# Binder side chains at the helical face of a MerR-family regulator

## The starting design

The starting design is a nanobody that sits with all three CDR loops against one face of its target, a MerR-family transcriptional regulator from the Brucella/Ochrobactrum group. MerR-family proteins are DNA-binding regulators of transcription. The structures and binding effects reported here all come from computer prediction; none was measured in a laboratory.

Target sequence: MSMMTKREFLATSGLKGGTLEIWLRQEWIIPKRTAEGAVTFSDADIARARLIKELKKDFGANDAGVDVILHLLDQLHGMRRSLELLRVTLVEDRAKHGE

Starting binder sequence: QVQLVESGGGLVQAGGSLRLSCAASGSTRRAYVEGWYRQAPGKQRELVAAILLNVIKVYADSVKGRFTLSRDNAKNTVYLQMNSLKPEDTAVYYCNVYGYYDYWGQGTQVTVSS

Binder residues are numbered sequentially along the chain, not by an antibody scheme.

In the starting model, CDR1 lay over the target's E27 loop and the helix carrying D67, H71 and Q75. Binder R29 formed a salt bridge with E27, R30 formed one with D67, and Y32 hydrogen-bonded to H71. CDR2 lay further along the helices, with L52 against S82, L85 and L86, L53 against M79 and S82, and V58 against T89. In CDR3, Y98 covered H77, G78 and R81, Y100 packed on I29, I30 and R48, Y101 reached K32, S42 and D45, and D102 formed a salt bridge with R81. This was the first working design.

## R to H at position 29, Y to F at 98, Y to G at 101

This mutant carried R to H at position 29 in CDR1, with Y to F at position 98 and Y to G at position 101 in CDR3. It was predicted to bind about as well as the working design, which was kept. H29 lost the salt bridge with E27, and G101 lost every steady contact, including hydrogen bonds to S42 and D45. F98 still covered H77, G78 and R81, which suggests that the ring mattered more there than the hydroxyl.

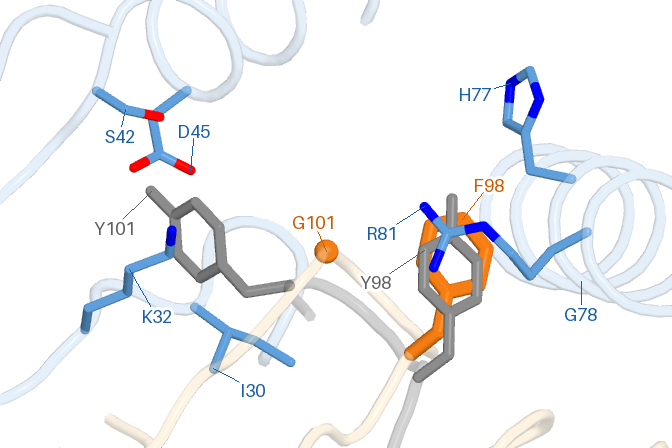
Y98F and Y101G near target residues K32, D45, H77 and R81, with the old side chains gray, the new ones orange and the target's blue. These views use one predicted model apiece and draw its polar contacts as dashes; the text follows the consensus of the predictions, so the two can differ.

## L to T at position 53, Y to Q at 59, Y to Q at 98

Here L to T at position 53 and Y to Q at position 59, both in CDR2, were joined by Y to Q at position 98 in CDR3. The mutant was expected to be a much weaker binder, and the working design stayed as it was. No reliable pose emerged, so the new contacts are unknown. Before the swaps, L53 packed on M79 and S82, Y59 only grazed T89, and Y98 covered H77, G78 and R81. Loss of the aromatic ring at 98 may have contributed.

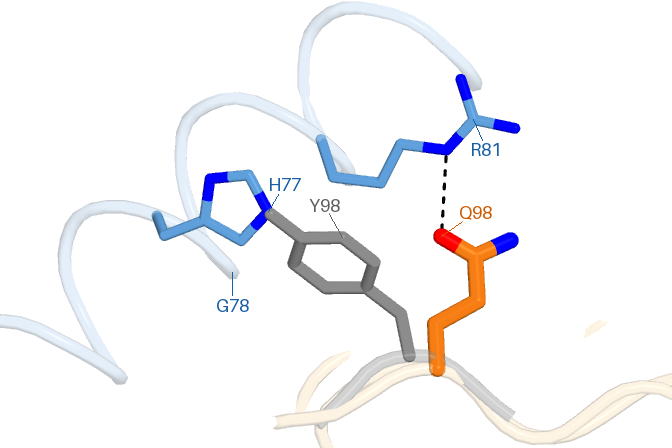
Y98Q beside target residues H77, G78 and R81.

## R to N at position 30, V to S at 33, V to Y at 58

Two CDR1 swaps, R to N at position 30 and V to S at position 33, came with V to Y at position 58 in CDR2. Together they were predicted to impair binding severely, and none was carried forward. The mutant again had no dependable pose. In the working design, R30 paired with D67 and packed on H71, V33 packed on R81, and V58 on T89. N30 has no charge to offer D67, a possible part of the loss.

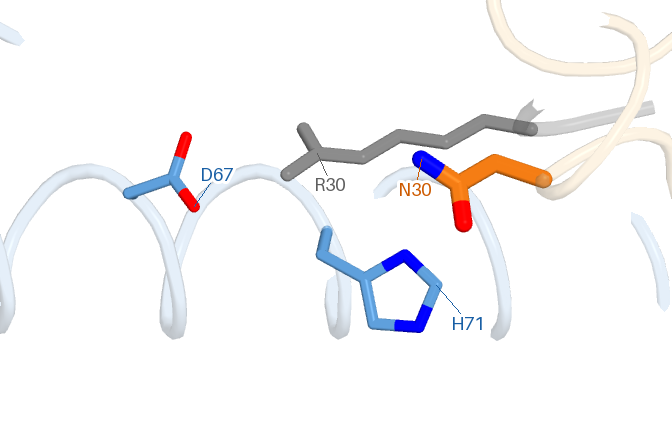
R30N near target residues D67 and H71, with the mutant laid onto the earlier design's pose.

## Y to N at position 32, L to I at 53, Y to F at 98

This mutant combined Y to N at position 32 in CDR1, L to I at position 53 in CDR2 and Y to F at position 98 in CDR3. It was predicted to bind better, and all three swaps entered the working design. N32 gave up H71 and D74 but hydrogen-bonded to Q75, side chain and backbone. I53 kept its packing on M79, and F98 held all of Y98's contacts. Elsewhere, R29 gained a salt bridge with D67, while Y100 lost its contacts with I29, I30 and D45. A polar amide facing the polar Q75 is a plausible source of some of the gain.

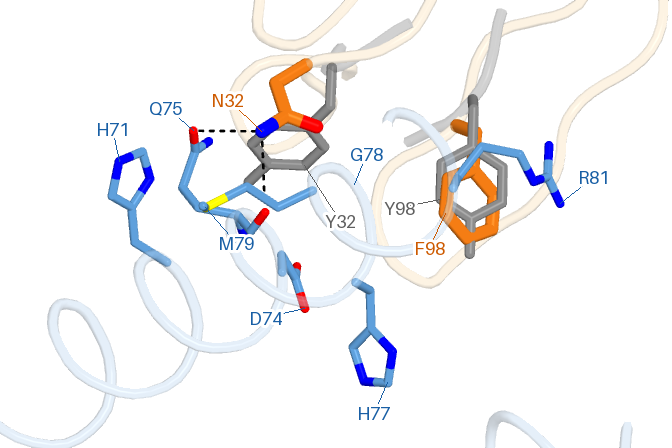
Y32N and Y98F near target residues H71, Q75, H77, G78 and R81.

## L to F at position 52, F to L at 98, Y to F at 103

The swaps were L to F at position 52 in CDR2, with F to L at position 98 and Y to F at position 103 in CDR3. They were expected to hurt binding badly, so the working design was unchanged. F52 still touched S82, L85 and L86, and F103 packed on I30, which Y103 had only grazed. L98 kept R81 but lost H77 and G78, perhaps because it lacks a flat aromatic ring. CDR1 also lost contacts with Q26 and E27.

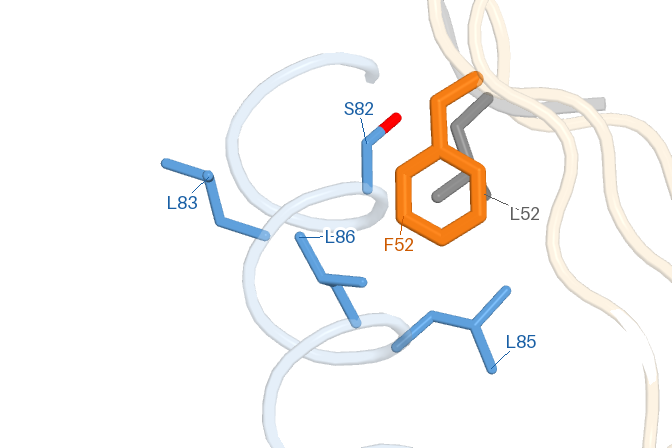
L52F beside target residues S82, L85 and L86.

## V to D at position 58, Y to L at 100, Y to F at 103

V to D at position 58 in CDR2 was paired with two CDR3 swaps, Y to L at position 100 and Y to F at position 103. This mutant was predicted to bind far worse and was set aside. Its pose was too uncertain to read. In the working design, V58 packed on T89, while Y100 packed on A44, R48, D74 and H77 and hydrogen-bonded to the backbone of A44. Leucine cannot make that hydrogen bond, which may explain part of the drop.

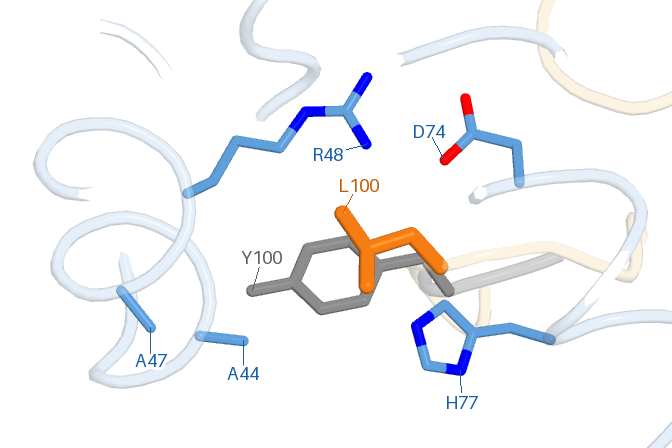
Y100L near target residues A44, R48, D74 and H77.

## R to K at position 29, L to F at 52, F to L at 98

This mutant carried R to K at position 29 in CDR1, L to F at position 52 in CDR2 and F to L at position 98 in CDR3. A much weaker binder was expected, and nothing was carried forward. R29 had bridged E27 and D67, L52 had packed on S82, L85 and L86, and F98 had covered H77, G78 and R81. With no trustworthy mutant pose, the contacts do not show which change mattered. K29 at least kept the positive charge.

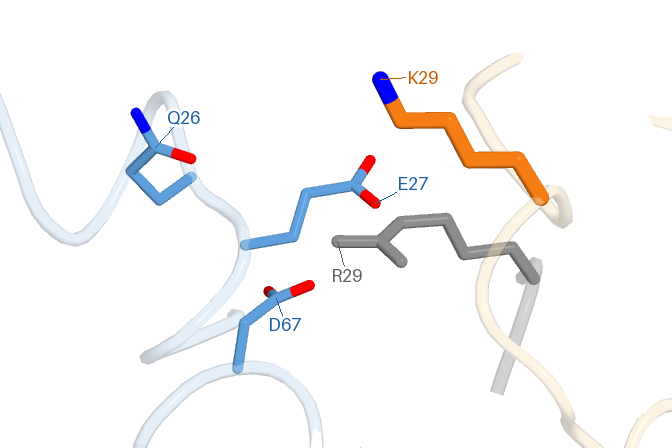
R29K near target residues Q26, E27 and D67.

## N to S at position 32, L to I at 52, Y to F at 103

The three swaps were N to S at position 32 in CDR1, L to I at position 52 in CDR2 and Y to F at position 103 in CDR3. Binding was predicted to suffer greatly, and the working design stood. S32 still packed on Q75 and G78 but lost both hydrogen bonds to Q75. I52 dropped L85, and I53 lost M79. F103 packed on I30 and K32, and N96 gained a hydrogen bond to R81, neither of which offset the rest. Serine's shorter side chain may have left Q75 poorly matched.

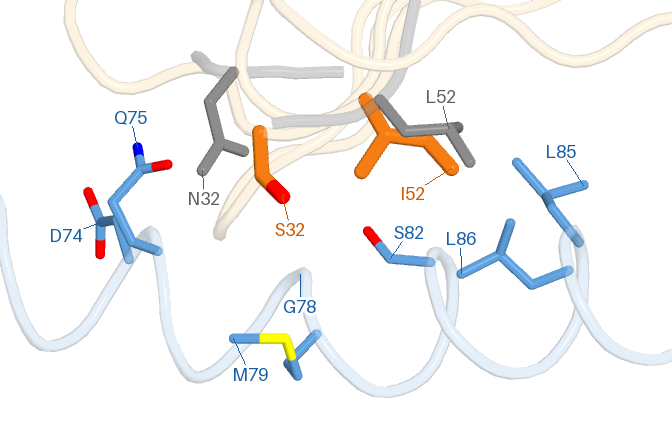
N32S and L52I near target residues Q75, G78, S82, L85 and L86.

## S to R at position 27, R to F at 30, N to G at 32

All three swaps fell in CDR1: S to R at position 27, R to F at position 30 and N to G at position 32. The mutant was predicted to bind far worse, and the working design was retained. R27 formed a new salt bridge with D67, but F30 lost R30's own bridge to D67 and its packing on H71 and D74, ending with no steady contact. G32 lost its hydrogen bonds to Q75. Having neither charge at 30 nor a side chain at 32 probably weakened this region.

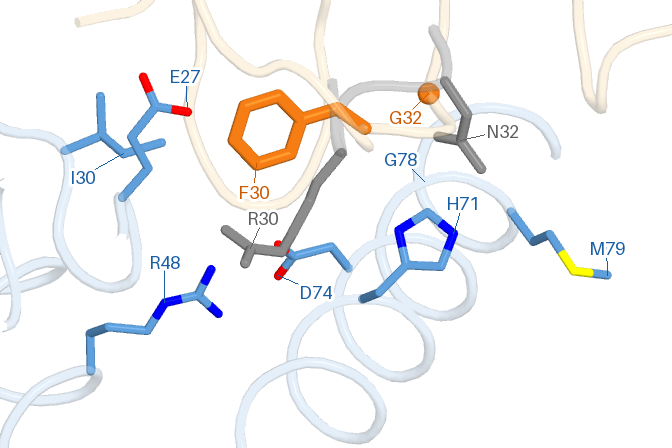
R30F and N32G near target residues E27, H71, D74 and G78.

## E to T at position 34, I to V at 53, Y to Q at 101

E to T at position 34 in CDR1, I to V at position 53 in CDR2 and Y to Q at position 101 in CDR3 made up this mutant. It was expected to be a stronger binder, and all three swaps were adopted. Position 34 had no steady contact before or after. V53 kept I53's packing on M79 and the backbone hydrogen bond to S82. Q101 kept its bonds to D45 and the I30 backbone, added one to S42, and packed on K32 and A44. Framework residue V2 also gained backbone pairing with P31 and R33. The polar Q101 suits S42 and D45, though its share of the gain is unknown.

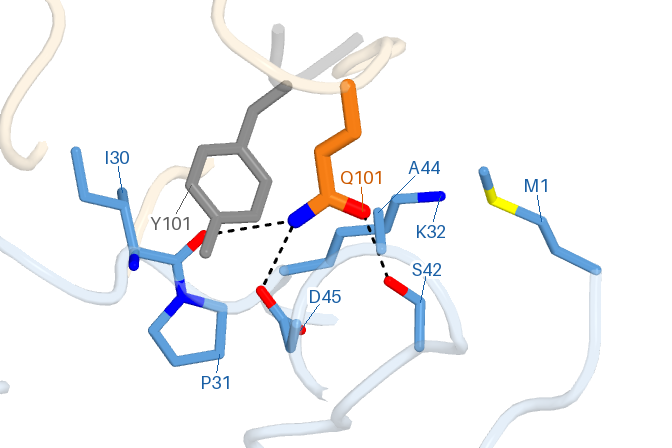
Y101Q near target residues I30, K32, S42, A44 and D45.

## R to L at position 30, L to H at 52, D to L at 102

This mutant took R to L at position 30 in CDR1, L to H at position 52 in CDR2 and D to L at position 102 in CDR3. It was predicted to be far worse at binding, so the working design did not change. L30 lost the salt bridge with D67, H52 kept S82 but lost L85 and L86, and L102 lost the salt bridge with R81. V2's backbone pairing went too. Removing two charged partners is a likely contributor.

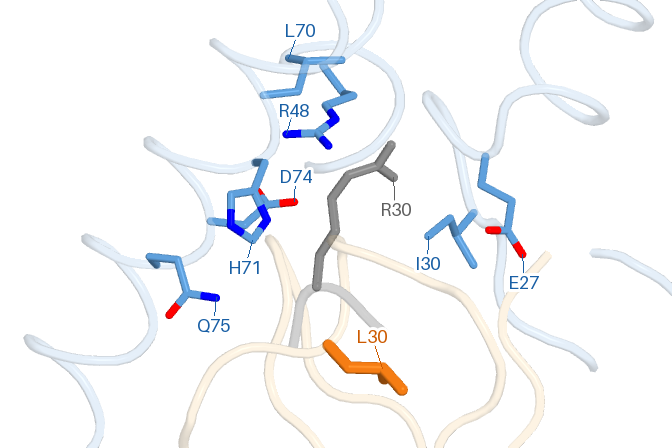
R30L near target residues E27, R48, H71, D74 and Q75.

## Y to K at position 100, D to G at 102, Y to Q at 103

Three CDR3 swaps came together: Y to K at position 100, D to G at position 102 and Y to Q at position 103. They were expected to weaken binding drastically, and none was kept. No firm pose was found. Y100 had packed on I30, A44, D45, R48 and D74, D102 had bridged R81, and Y103 had packed on I30 and K32. G102 has no charge for R81, and K100 would have brought positive charge near R48, so a poorer charge match is plausible.

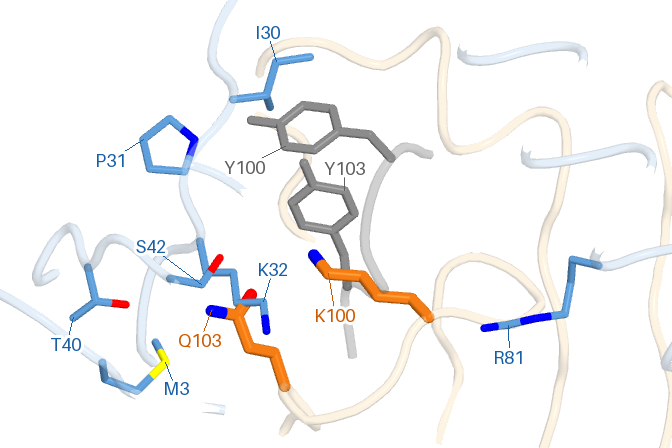
Y100K and Y103Q near target residues I30, P31, K32 and S42, with the mutant laid onto the earlier design's pose.

## N to Q at position 32, V to D at 55, G to I at 99

The swaps were N to Q at position 32 in CDR1, V to D at position 55 in CDR2 and G to I at position 99 in CDR3. The mutant was predicted to improve binding, and it became the working design. Q32 lost the hydrogen bond to Q75 but packed on D74, Q75 and G78. I99 packed on I30, where G99 had only brushed H77. D55 touched nothing steadily. S27 and R30 also gained packing on I30, though R30 lost contacts with E27, D74 and Q75. The new greasy contact between I99 and I30 may have helped.

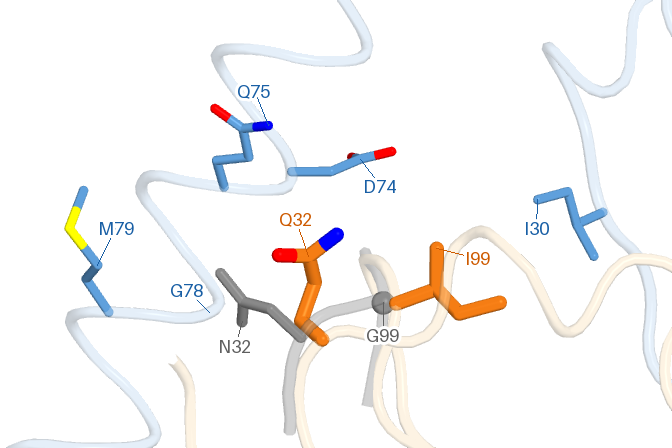
N32Q and G99I near target residues I30, D74, Q75 and G78.

## S to R at position 27, Q to N at 32, Y to H at 59

S to R at position 27 and Q to N at position 32, in CDR1, were combined with Y to H at position 59 in CDR2. Little change in binding was predicted, and the working design was kept. R27 and N32 lost their steady contacts, and H59 grazed T89 much as Y59 had. V2's backbone pairing disappeared, while A31, V33 and I99 gained packing on Q75, G78 and D74 respectively. These gains may have balanced the losses.

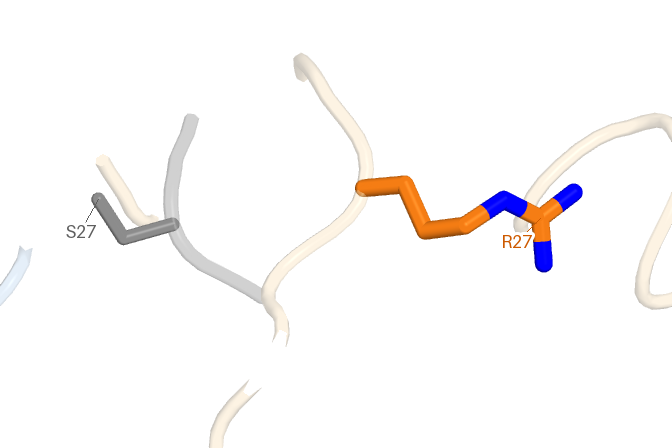
S27R, with the old binder laid onto the new pose and no target residue close enough to be drawn.

## F to R at position 98, I to Y at 99, Y to E at 100

This mutant changed three neighbors in CDR3: F to R at position 98, I to Y at position 99 and Y to E at position 100. It was predicted to bind far worse and was dropped. R98 lost H77 and G78 and brought its positive charge close to that of R81. Y99 still packed on I30. E100 formed a salt bridge with R48 but lost Y100's contacts with I30, A44 and D45. Repulsion between R98 and R81 is one likely cause.

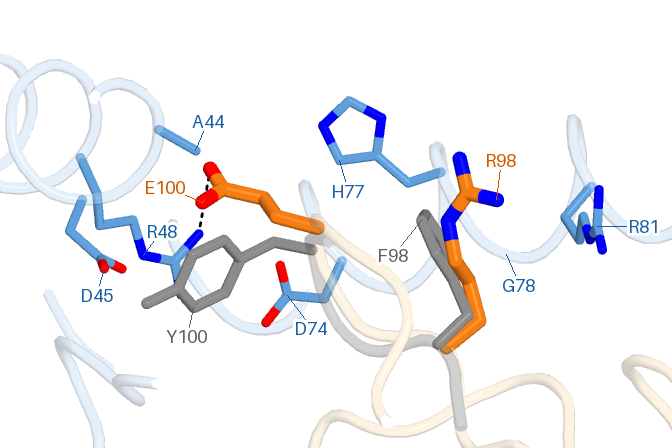
Y100E and F98R near target residues D45, R48, H77, G78 and R81.

## R to G at position 30, L to T at 52, V to D at 53

R to G at position 30 in CDR1 came with L to T at position 52 and V to D at position 53 in CDR2. The mutant was expected to be a weaker binder, leaving the working design in place. G30 lost the salt bridge with D67, T52 only grazed S82, and D53 lost G78, M79 and S82. T28 gained hydrogen bonds to E27. Small or charged side chains probably could not replace the greasy packing of CDR2.

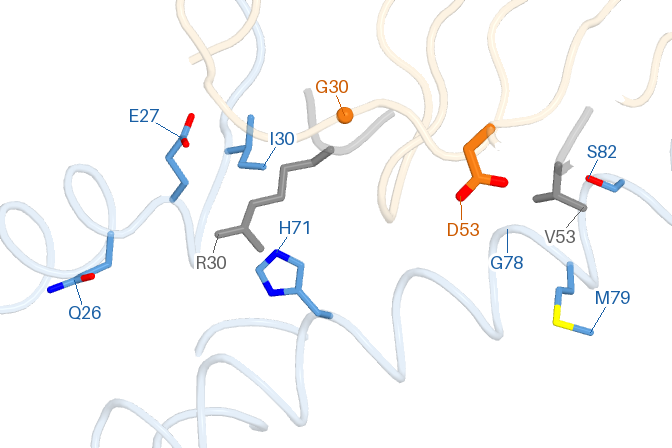
R30G and V53D near target residues I30, H71, G78, M79 and S82.

## R to F at position 29, V to I at 53, K to I at 57

Here R to F at position 29 in CDR1 joined V to I at position 53 and K to I at position 57 in CDR2. The predicted binding was nearly unchanged, and the working design was kept. F29 lost the salt bridge with E27, and R30 lost its bridge to D67. I53 held V53's contacts and added Q75, while position 57 had no steady contact either way. The similar shape and greasiness of V and I fit the preserved packing at 53.

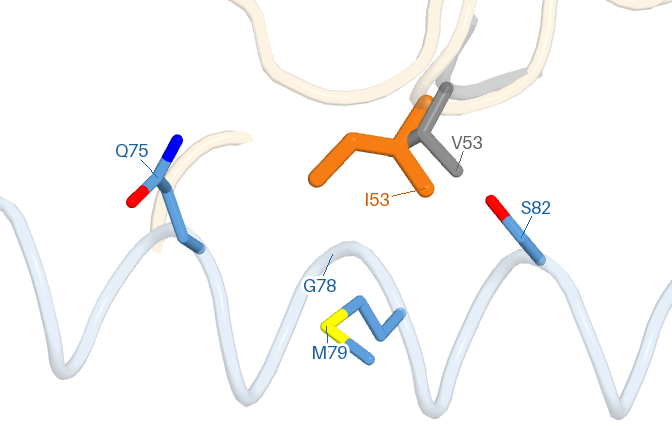
V53I near target residues Q75, G78, M79 and S82.

## V to A at position 33, V to E at 53, I to V at 99

The swaps were V to A at position 33 in CDR1, V to E at position 53 in CDR2 and I to V at position 99 in CDR3. They were predicted to impair binding, and the working design stood. A33 barely reached R81, E53 lost all steady contact, and V99 only grazed I30 and D74. L52 also lost L85. Less greasy surface at all three positions is a reasonable explanation.

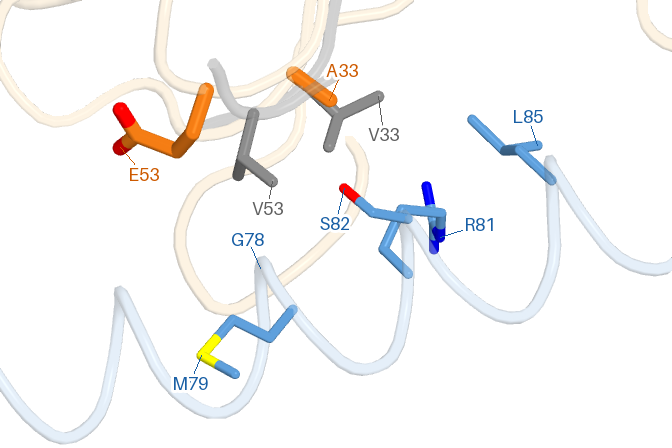
V53E and V33A near target residues G78, M79, R81 and S82.

## R to I at position 30, V to M at 53, N to K at 96

This mutant held R to I at position 30 in CDR1, V to M at position 53 in CDR2 and N to K at position 96 in CDR3. It was expected to bind worse and was not adopted. M53 kept V53's contacts and added packing on Q75 and S82. I30, however, lost the salt bridge with D67, K96 sat near the like charge of R81, and V2 lost its backbone pairing. The poorer charge match may have outweighed the extra packing.

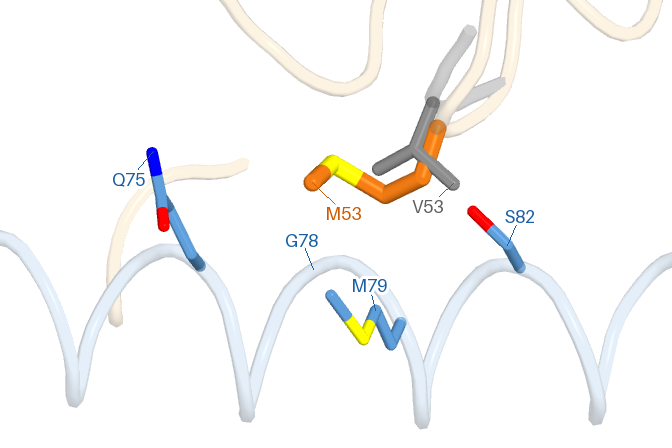
V53M near target residues Q75, G78, M79 and S82.

## The best design

The best design was the mutant that introduced Q32, D55 and I99, built on the earlier gains. Relative to the start it carried Q32, T34, V53, D55, F98, I99 and Q101, and it was predicted to bind much better.

Final binder sequence: QVQLVESGGGLVQAGGSLRLSCAASGSTRRAQVTGWYRQAPGKQRELVAAILVNDIKVYADSVKGRFTLSRDNAKNTVYLQMNSLKPEDTAVYYCNVFIYQDYWGQGTQVTVSS

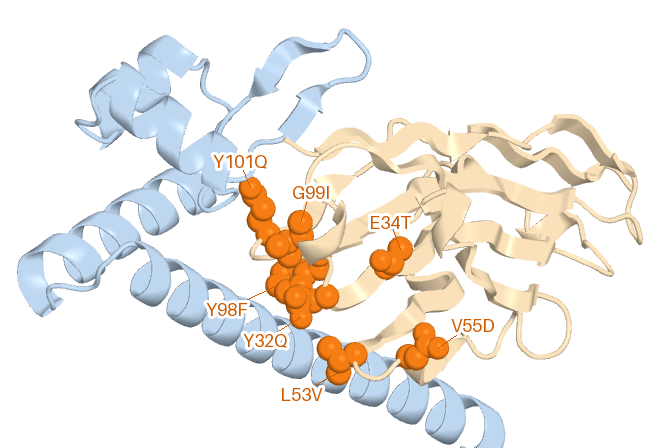
The whole final complex, with the target pale blue, the binder pale orange and the side chains that differ from the start shown as orange spheres.

## What this target wants from a binder

The predictions favor an aromatic side chain at position 98, against H77, G78 and R81. Y and F both served, while every mutant with Q, L or R there did much worse. Y100 also appears valuable beside I30, A44, D45 and R48, since L, K and E all came with large losses. D102 is best kept as an acid facing R81.

In CDR2, the models favor L at 52, against S82, L85 and L86; F, I, H and T all came in weaker mutants. Position 53 suits a compact greasy residue such as V or I, near G78 and M79. D and E lost that packing, and M remains unresolved. V58 is also the safer choice.

In CDR1, a side-chain amide (N or Q) at 32 suits the polar surface around Q75, whereas S and G came with large losses. R30 is worth keeping near D67, although one mutant lost that salt bridge without a predicted cost. V33 is favored over S or A. By contrast, position 29 tolerated H and F, so its bridge to E27 seems dispensable.

I99 is favored for its packing on I30, though V and Y were tested only alongside other swaps. Position 101 is forgiving, with Q the preferred choice. Y103 should probably stay, but its role was never isolated. The gains at 34 and 55 came without steady contacts there, so they offer no clear rule.

The main things to avoid are added positive charge near R81, acids in the greasy CDR2 patch and the loss of the aromatic ring at 98. Because the swaps were made in groups, these are preferences drawn from predictions, not proven effects of single residues.